# A nanobody against a DUF3924 family protein from Bacillaceae

Target sequence: MQTIKTITIRLNEQEVNYVQLLQNKYKQKFGINISQSALFRLLLQKEAEKLQLEEEEIKTRDANLMQRLRNIQQEKQNK

Starting nanobody (the binder), numbered sequentially rather than by an antibody scheme: QVQLVESGGGLVQPRGSLRLSCAASGFTSSIIVMSWYRQAPGKEREMVSTISSVDGSTNYSDSVKGRFTISRDNAKNTVYLHMNSLKPEDTAVYYCNAKLFYRSPWGQGTQVTVSS

This is the structural model for those sequences.
């Protein structure tokens, strides 16, 4: 890791409760202990994976469209 | 797509040693836990060891504690299983698993055979 940055945030009581809830959820899901800084990193990783999945879905849809267009062109030539 | 490729299996004598490798490739920004599982013929797949990318913590099944060591090379997205003091009971196909938030891919497996 080439760059290290520190982010400081202030949380209200409800937000602290959400942190604890998510720590427990992800401890159960992954079988690991989750610090507050680790939770922040996990949430970033969650959104990064979501973006990758959305990109892959777009690529699959585009590939299917291109195949349909090729099939239509082939049917016109044969008919 | 995250892909996992295991290697390093083979035939070994009892009390021998092997090192298994699991190389991860593809979109890997979010591999959270990497694990080794094993499955002997006629048995269910069982956890052998896990390693967290979050804090580096490790876990081992009771049957391998003190004999196996899991380690990770973050630069290569590769996990190793160092197996020492091997027993015939360790004979199995060893599988690598990676846990992400939305996916949990498996490798193809590598055979470890400990002759009696």
């Amino acid at each position: 890791m080439q760059t290290i940055k520190t982010i400081t945030i202030r949380l209200n009581e409800q937000e602290v409760n959400y942190v604890q809830l998510l720590q427990n959820k992800y401890k159960q899901k992954f079988g690991i202990n989750i610090s507050q800084s680790a939770l922040f990193r996990l949430l970033l990783q969650k959104e990064a994976e979501k973006l990758q999945l959305e990109e892959e879905e777009i690529k699959t849809r585009d590939a299917n469209l291109m195949q349909r267009l090729r099939n239509i062109q082939q049917e016109k030539q044969n008919k | 797509q995250v892909q996992l490729v295991e290697s390093g299996g083979g035939l070994v004598q009892p009390r021998g040693s092997l090192r298994l490798s699991c190389a991860a490739s593809g979109f890997t920004s979010s591999i959270i836990v990497m694990s080794w599982y094993r499955q002997a013929p006629g048995k269910e797949r069982e956890m052998v060891s896990t390693i967290s990318s979050v804090d580096g913590s490790t876990n081992y099944s009771d049957s391998v504690k003190g004999r196996f060591t899991i380690s990770r090379d973050n630069a290569k997205n590769t996990v190793y299983l160092h197996m020492n003091s091997l027993k015939p009971e360790d004979t199995a196909v060893y599988y690598c698993n990676a846990k992400l938030f939305y996916r949990s891919p498996w490798g193809q497996g590598t055979q470890v055979t400990v002759s009696s």

All structures and binding effects described here were predicted by computation, not measured in a laboratory.

## CDR3 and CDR1 along the target helix

Trial 1 made the edit Leu100Met in the binder's CDR3, and the predicted complex seemed more loosely bound. Leu100 had rested against the target's Glu49, whereas the methionine variant could not be placed reliably on the target. That single contact did not explain the decline, and the starting design remained the parent.

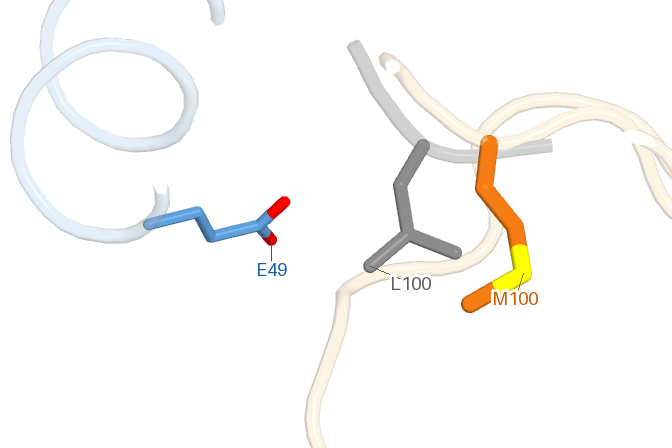
Leu100Met beside the target's Glu49, with the old side chain in gray, the new one in orange and target residues in blue. Here and below, any dashes link polar atoms that lie close in one sampled model; the text counts only contacts that most of the models share.

In trial 2, the model suggested that Ser30Leu, in CDR1, tightened binding. Serine had reached only the target's Gln45, while leucine also lay against Ala48 and Glu49. Even polar residues have nonpolar carbons along their side chains, and leucine probably covered these together with the alanine's methyl group. This variant became the parent.

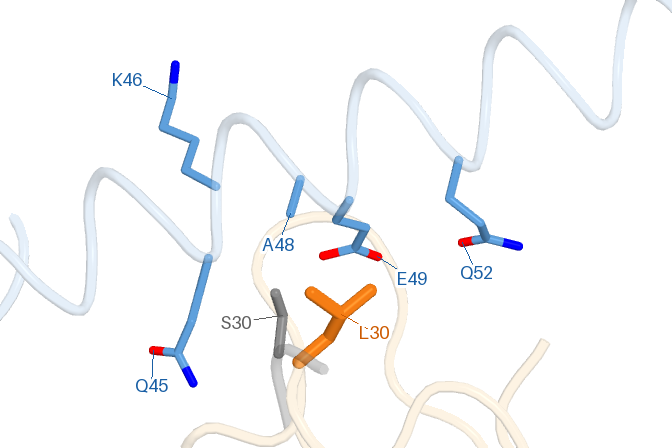
Ser30Leu with the target's Gln45, Lys46, Ala48, Glu49 and Gln52.

Trial 3 tested Phe27Ile, also in CDR1, and its predicted effect was, in a word, neutral. Both the parent's phenylalanine and the new isoleucine touched only the target's Gln52, so an aromatic ring appeared unnecessary there. The parent was kept.

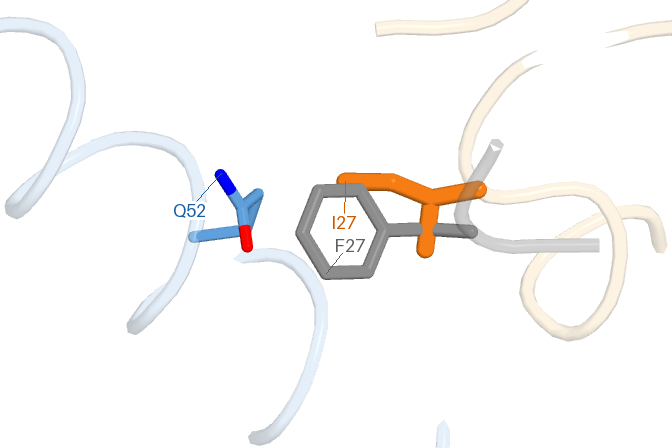
Phe27Ile next to the target's Gln52.

Trial 4 introduced Val33Leu in CDR1, and predicted binding held about level. Valine had contacted the target's Ile32, and the longer leucine reached the target's Phe30 as well. The extra nonpolar contact brought no clear benefit, and the parent was again unchanged.

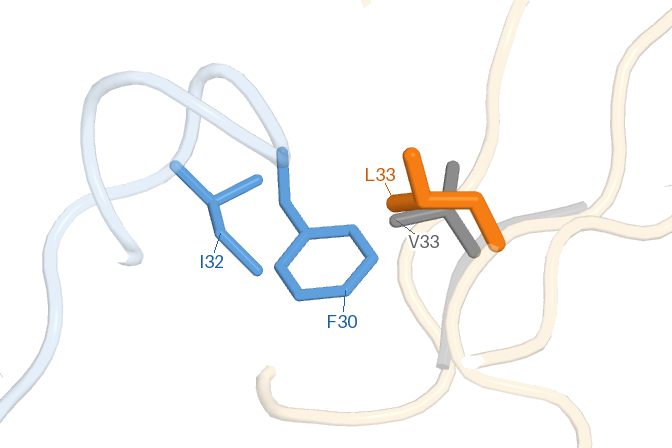
Val33Leu with the target's Phe30 and Ile32.

In trial 5, the Leu30Asp/Phe101Tyr/Arg103Tyr variant was predicted to bind far worse than the parent. Leu30 had covered the target's Gln45, Ala48 and Glu49. In CDR3, Phe101 had nestled among the target's Tyr26, Lys29, Phe30, Leu42 and Lys46, with backbone hydrogen bonds to Lys29 and Glu49. Arg103 had formed salt bridges with the target's Glu49 and Glu56, hydrogen-bonded to Gln52 and Glu49, and touched Leu53.

No dependable binding arrangement emerged for the variant. Placing an acid near Glu49, adding a hydroxyl to a closely surrounded ring and removing a positive charge were all plausible costs, but they could not be separated.

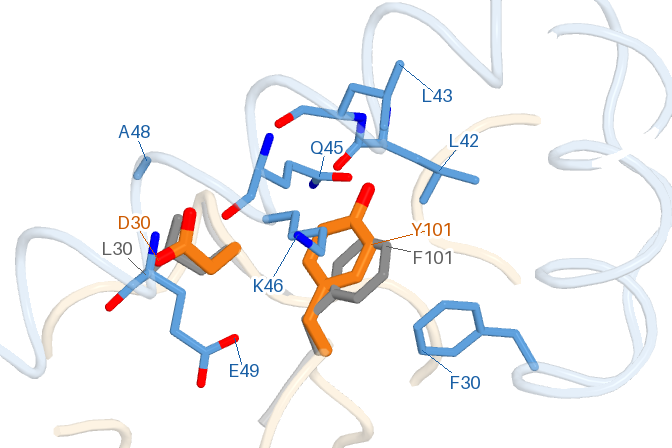
Phe101Tyr and Leu30Asp laid onto the parent's pose, with the target's Phe30, Leu42, Leu43, Gln45, Lys46, Ala48 and Glu49.

With Leu100Thr in trial 6, the modeled complex seemed less tightly bound. Threonine offered a smaller, polar side chain where leucine had met the target's Glu49, but its position on the target was too uncertain to reveal a cause. The Ser30Leu design remained the parent.

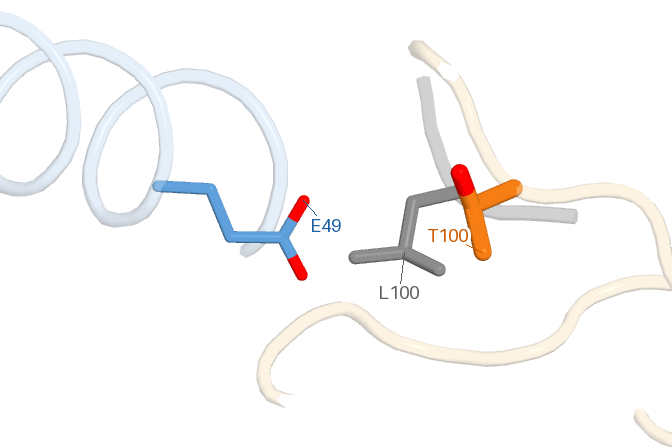
Leu100Thr beside the target's Glu49.

## CDR2 and the surface around the target's Ile32

In trial 7, the modeled complex indicated that Phe27Ile/Val33Leu/Val54Tyr strengthened binding. Ile27 kept the contact with the target's Gln52, and Leu33 again reached the target's Phe30 and Ile32. In CDR2, Val54 had touched only the target's Ile32. Tyrosine extended across Ile32, Ala38, Arg41, Leu42 and Gln45, and hydrogen-bonded to Gln45.

A broad ring with a polar tip suits such a mixed surface. Because the other two edits had each been neutral, Tyr54 was a plausible source of the gain, but it was not tested alone and the credit belonged to the combination. All three edits passed into the new parent.

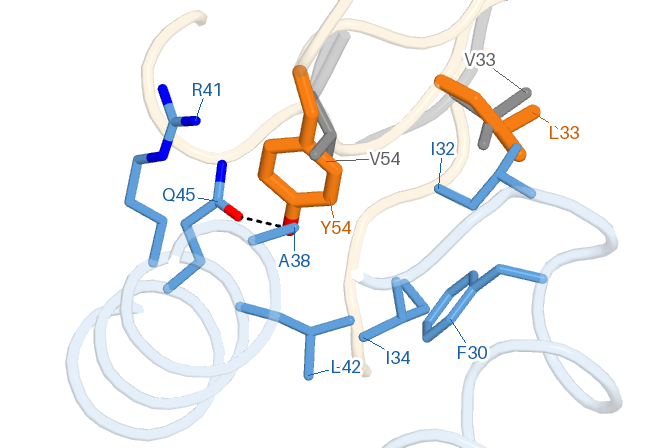
Val54Tyr and Val33Leu with the target's Phe30, Ile32, Ile34, Ala38, Arg41, Leu42 and Gln45.

Trial 8 combined Ile32Arg/Ser52Tyr/Tyr54Arg, and the prediction was much worse. The binder's Ile32, in CDR1, had lain against the target's Phe30, its Ser52 against the target's Ile32, and Tyr54 across the patch just described. The model found no convincing fit for the variant. Two new positive charges on a largely nonpolar surface, one near the target's Arg41, may have been costly, although no single edit could be blamed.

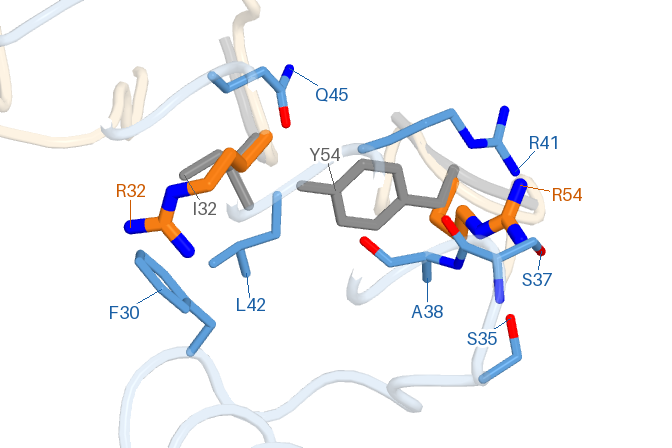
Tyr54Arg and Ile32Arg laid onto the parent's pose, with the target's Phe30, Ser35, Ser37, Ala38, Arg41, Leu42 and Gln45.

## CDR3 around the target's Glu49

Trial 9 introduced Tyr102His, and predicted binding worsened sharply. Tyr102 had stretched along the target's Lys46, Glu49, Lys50 and Leu53, while its backbone hydrogen-bonded to Glu49. The histidine variant had no well-defined placement. Its smaller ring may have covered too little of this stretch of helix.

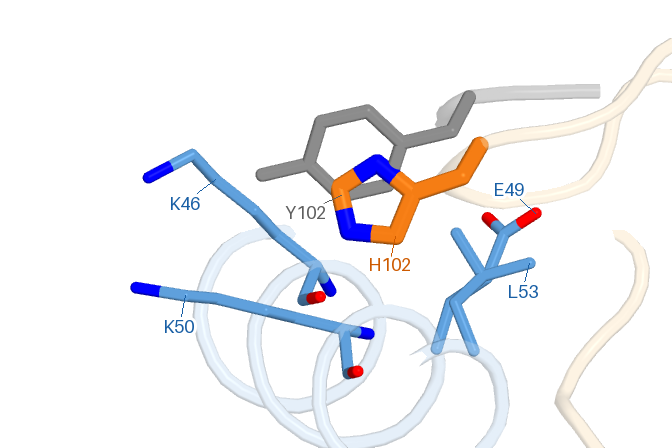
Tyr102His laid onto the parent's pose, with the target's Lys46, Glu49, Lys50 and Leu53.

In trial 10, the Leu100Ile variant was expected to bind far more weakly than the parent. Leucine's contact with the target's Glu49 gave way to an unresolved complex. The two residues are isomers, so side-chain shape probably mattered: isoleucine, like threonine, branches next to the backbone and can restrict a loop. That would not account for methionine's earlier result, however.

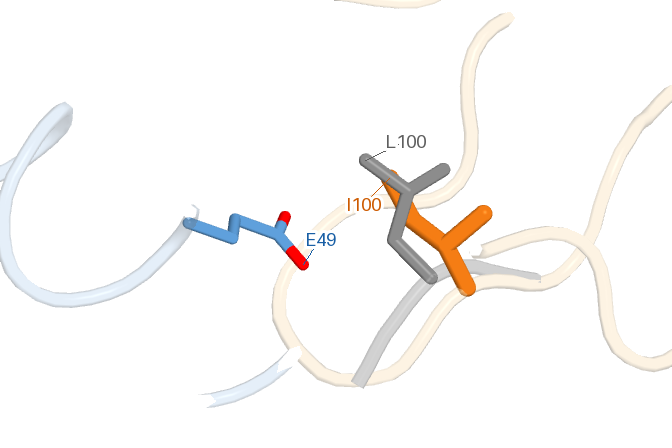
Leu100Ile beside the target's Glu49.

With Leu100Ser in trial 11, the predicted complex seemed more tightly bound. Leucine had simply leaned on the target's Glu49, whereas serine hydrogen-bonded to it. Elsewhere, Tyr54 gained contact with the target's Ile34. Leu30 lost the target's Ala48, Leu33 lost the target's Ile32, and Arg103 lost its backbone hydrogen bond to Glu49.

A hydroxyl is a natural partner for a carboxylate, but threonine also has one and had fared worse in an earlier parent. Serine's small, unbranched shape therefore probably mattered too. This variant became the parent.

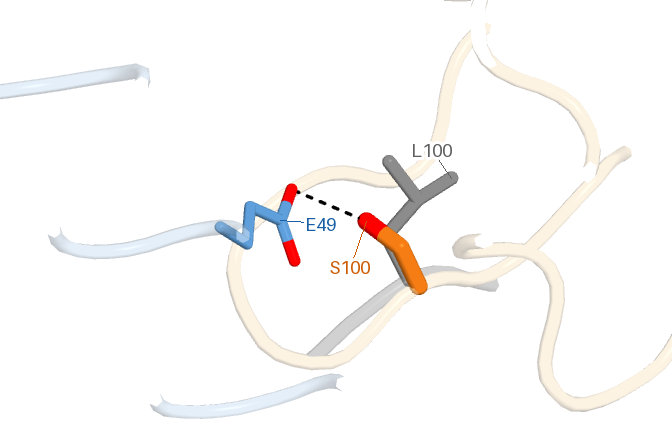
Leu100Ser beside the target's Glu49.

In trial 12, the model suggested that Tyr102Leu greatly loosened binding. Tyrosine had again spanned the target's Lys46, Glu49, Lys50 and Leu53, and the leucine variant could not be positioned with any certainty. Taken with the histidine result, this implied that neither a small ring nor a nonpolar chain could match tyrosine's reach. The parent was retained.

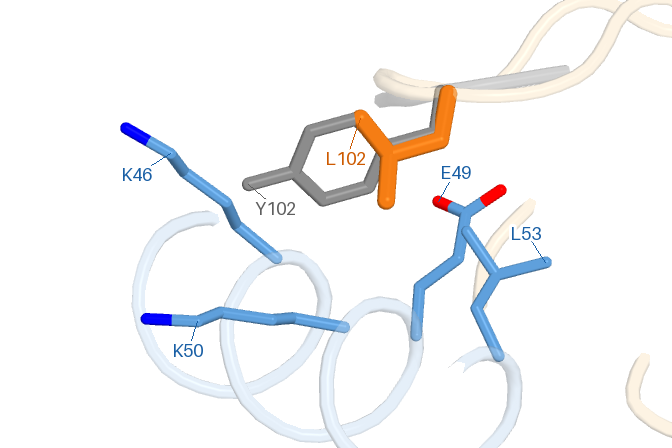
Tyr102Leu with the target's Lys46, Glu49, Lys50 and Leu53.

## CDR1 and CDR2 near the target's Gln45

Trial 13 combined Ile27Val/Leu30Tyr/Ser100Gly, and its predicted outcome was far worse. In the parent, Ile27 touched the target's Gln52, Leu30 lay on Gln45 and Glu49, and Ser100 hydrogen-bonded to Glu49. The variant yielded no trustworthy complex. It shortened one side chain, enlarged another and removed a hydroxyl, and any of these could have contributed.

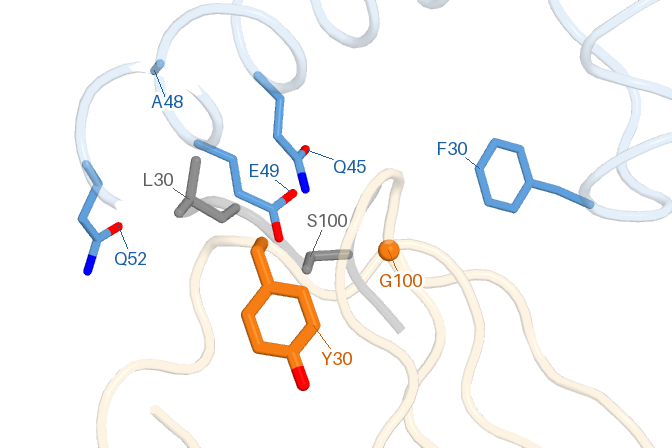
Leu30Tyr and Ser100Gly with the target's Phe30, Gln45, Ala48, Glu49 and Gln52.

Trial 14 introduced Leu30Trp/Leu33Phe/Ser52Tyr, and computed binding fell steeply. Trp30 added the target's Ala48 and Gln52 to leucine's contacts with Gln45 and Glu49. Phe33 still met only the target's Phe30, and Tyr52 only the target's Ile32. Tyr54 gained a hydrogen bond to the backbone of the target's Asn33 but lost Arg41 and Leu42, and the binder's Ile31 lost its backbone hydrogen bond to Gln45.

Together, the three larger side chains may have pushed the loops out of position. New contacts at one residue evidently did not ensure a better interface overall.

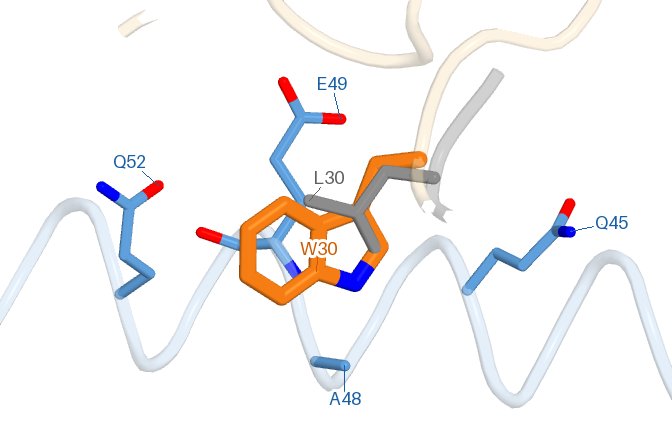
Leu30Trp with the target's Gln45, Ala48, Glu49 and Gln52.

In trial 15, the Leu30Gln variant was predicted to bind much less well than the parent. Glutamine kept the contact with the target's Glu49 and formed a hydrogen bond to Gln52, but it no longer touched Gln45. The backbone hydrogen bond from the binder's Ile31 to Gln45 also disappeared. Leucine's nonpolar packing may thus have helped to seat the neighboring CDR1 backbone.

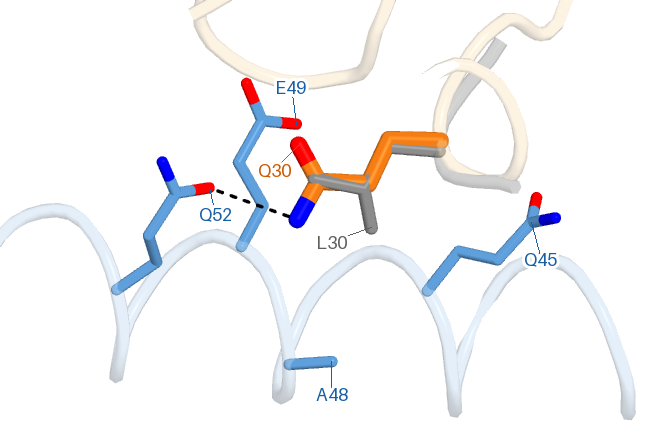
Leu30Gln with the target's Gln45, Ala48, Glu49 and Gln52.

With Leu30Arg in trial 16, the modeled complex seemed far more loosely bound. Arginine might in principle have paired with the target's Glu49, but no reliable arrangement replaced leucine's packing on Gln45 and Glu49. As with glutamine, a long polar side chain appeared to suit this position poorly.

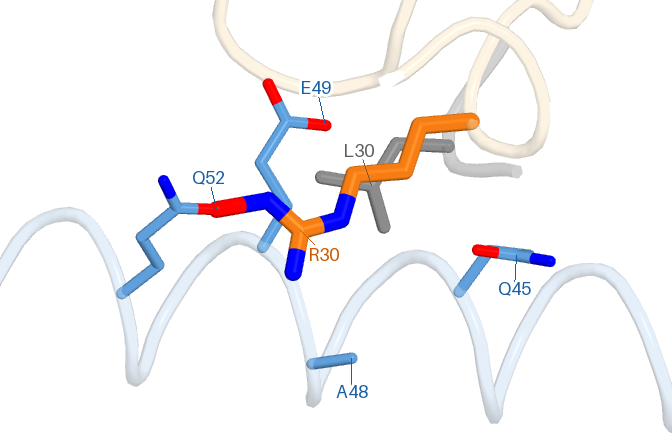
Leu30Arg with the target's Gln45, Ala48, Glu49 and Gln52.

In trial 17, the model indicated that Tyr54Lys greatly weakened binding. Tyrosine had covered the target's Ile32, Ile34, Ala38, Arg41, Leu42 and Gln45, with a hydrogen bond to Gln45. How the lysine variant would sit was left unclear. It probably suffered both from losing the ring and from bringing a positive charge near Arg41, so the parent was kept.

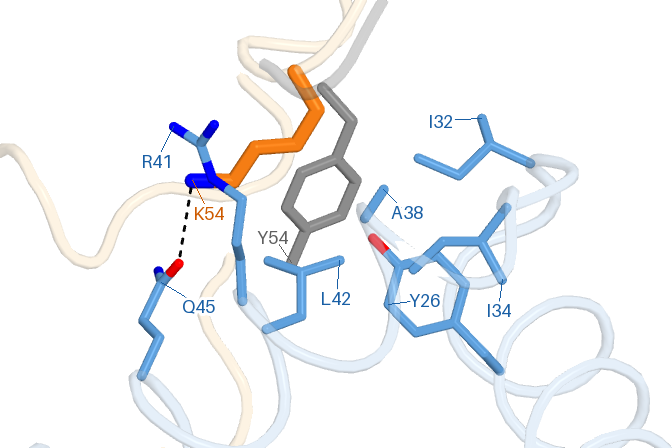
Tyr54Lys with the target's Tyr26, Ile32, Ile34, Ala38, Arg41, Leu42 and Gln45.

## The assembled interface

The best design was that of trial 11, carrying Phe27Ile/Ser30Leu/Val33Leu/Val54Tyr/Leu100Ser. It was predicted to bind far better than the starting nanobody, although its interface was modeled with only moderate confidence.

Final sequence: QVQLVESGGGLVQPRGSLRLSCAASGITSLIILMSWYRQAPGKEREMVSTISSYDGSTNYSDSVKGRFTISRDNAKNTVYLHMNSLKPEDTAVYYCNAKSFYRSPWGQGTQVTVSS

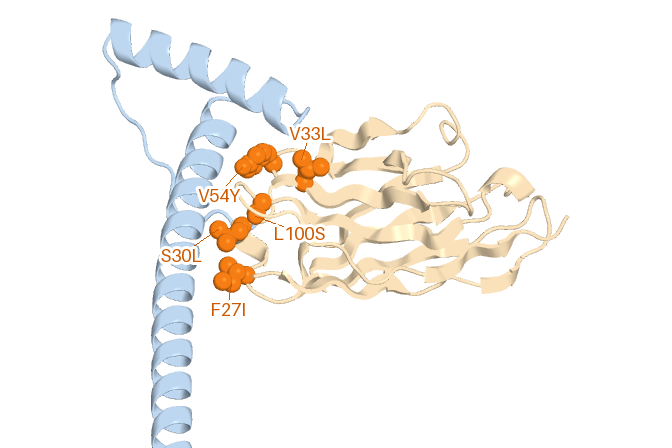
The whole final complex, with the target in pale blue, the binder in pale orange and the side chains that differ from the start as orange spheres.

The predictions favored a binder that covered the nonpolar patch around the target's Phe30, Ile32 and Leu42 and hydrogen-bonded to its Gln45 and Glu49. In CDR1, this meant leucine at position 30, with backbone bonds from Ser29 and Ile31 to Gln45. Ile32 and Leu33 supplied nonpolar cover for the target's Phe30, while position 27 accepted phenylalanine or isoleucine. In CDR2, the favored design had a broad, uncharged tyrosine at position 54.

In CDR3, the predictions favored a small hydrogen-bonding serine at position 100 and tyrosine at 102. Phe101 sat among the target's Tyr26, Phe30 and Leu42, and Arg103 paired with its Glu56, although neither binder residue was tested alone.

The predictions argued against glutamine or arginine at binder position 30, lysine at 54, methionine, threonine or isoleucine at 100, and histidine or leucine at 102. They also disfavored adding several bulky rings or positive charges across CDR1 and CDR2 at once.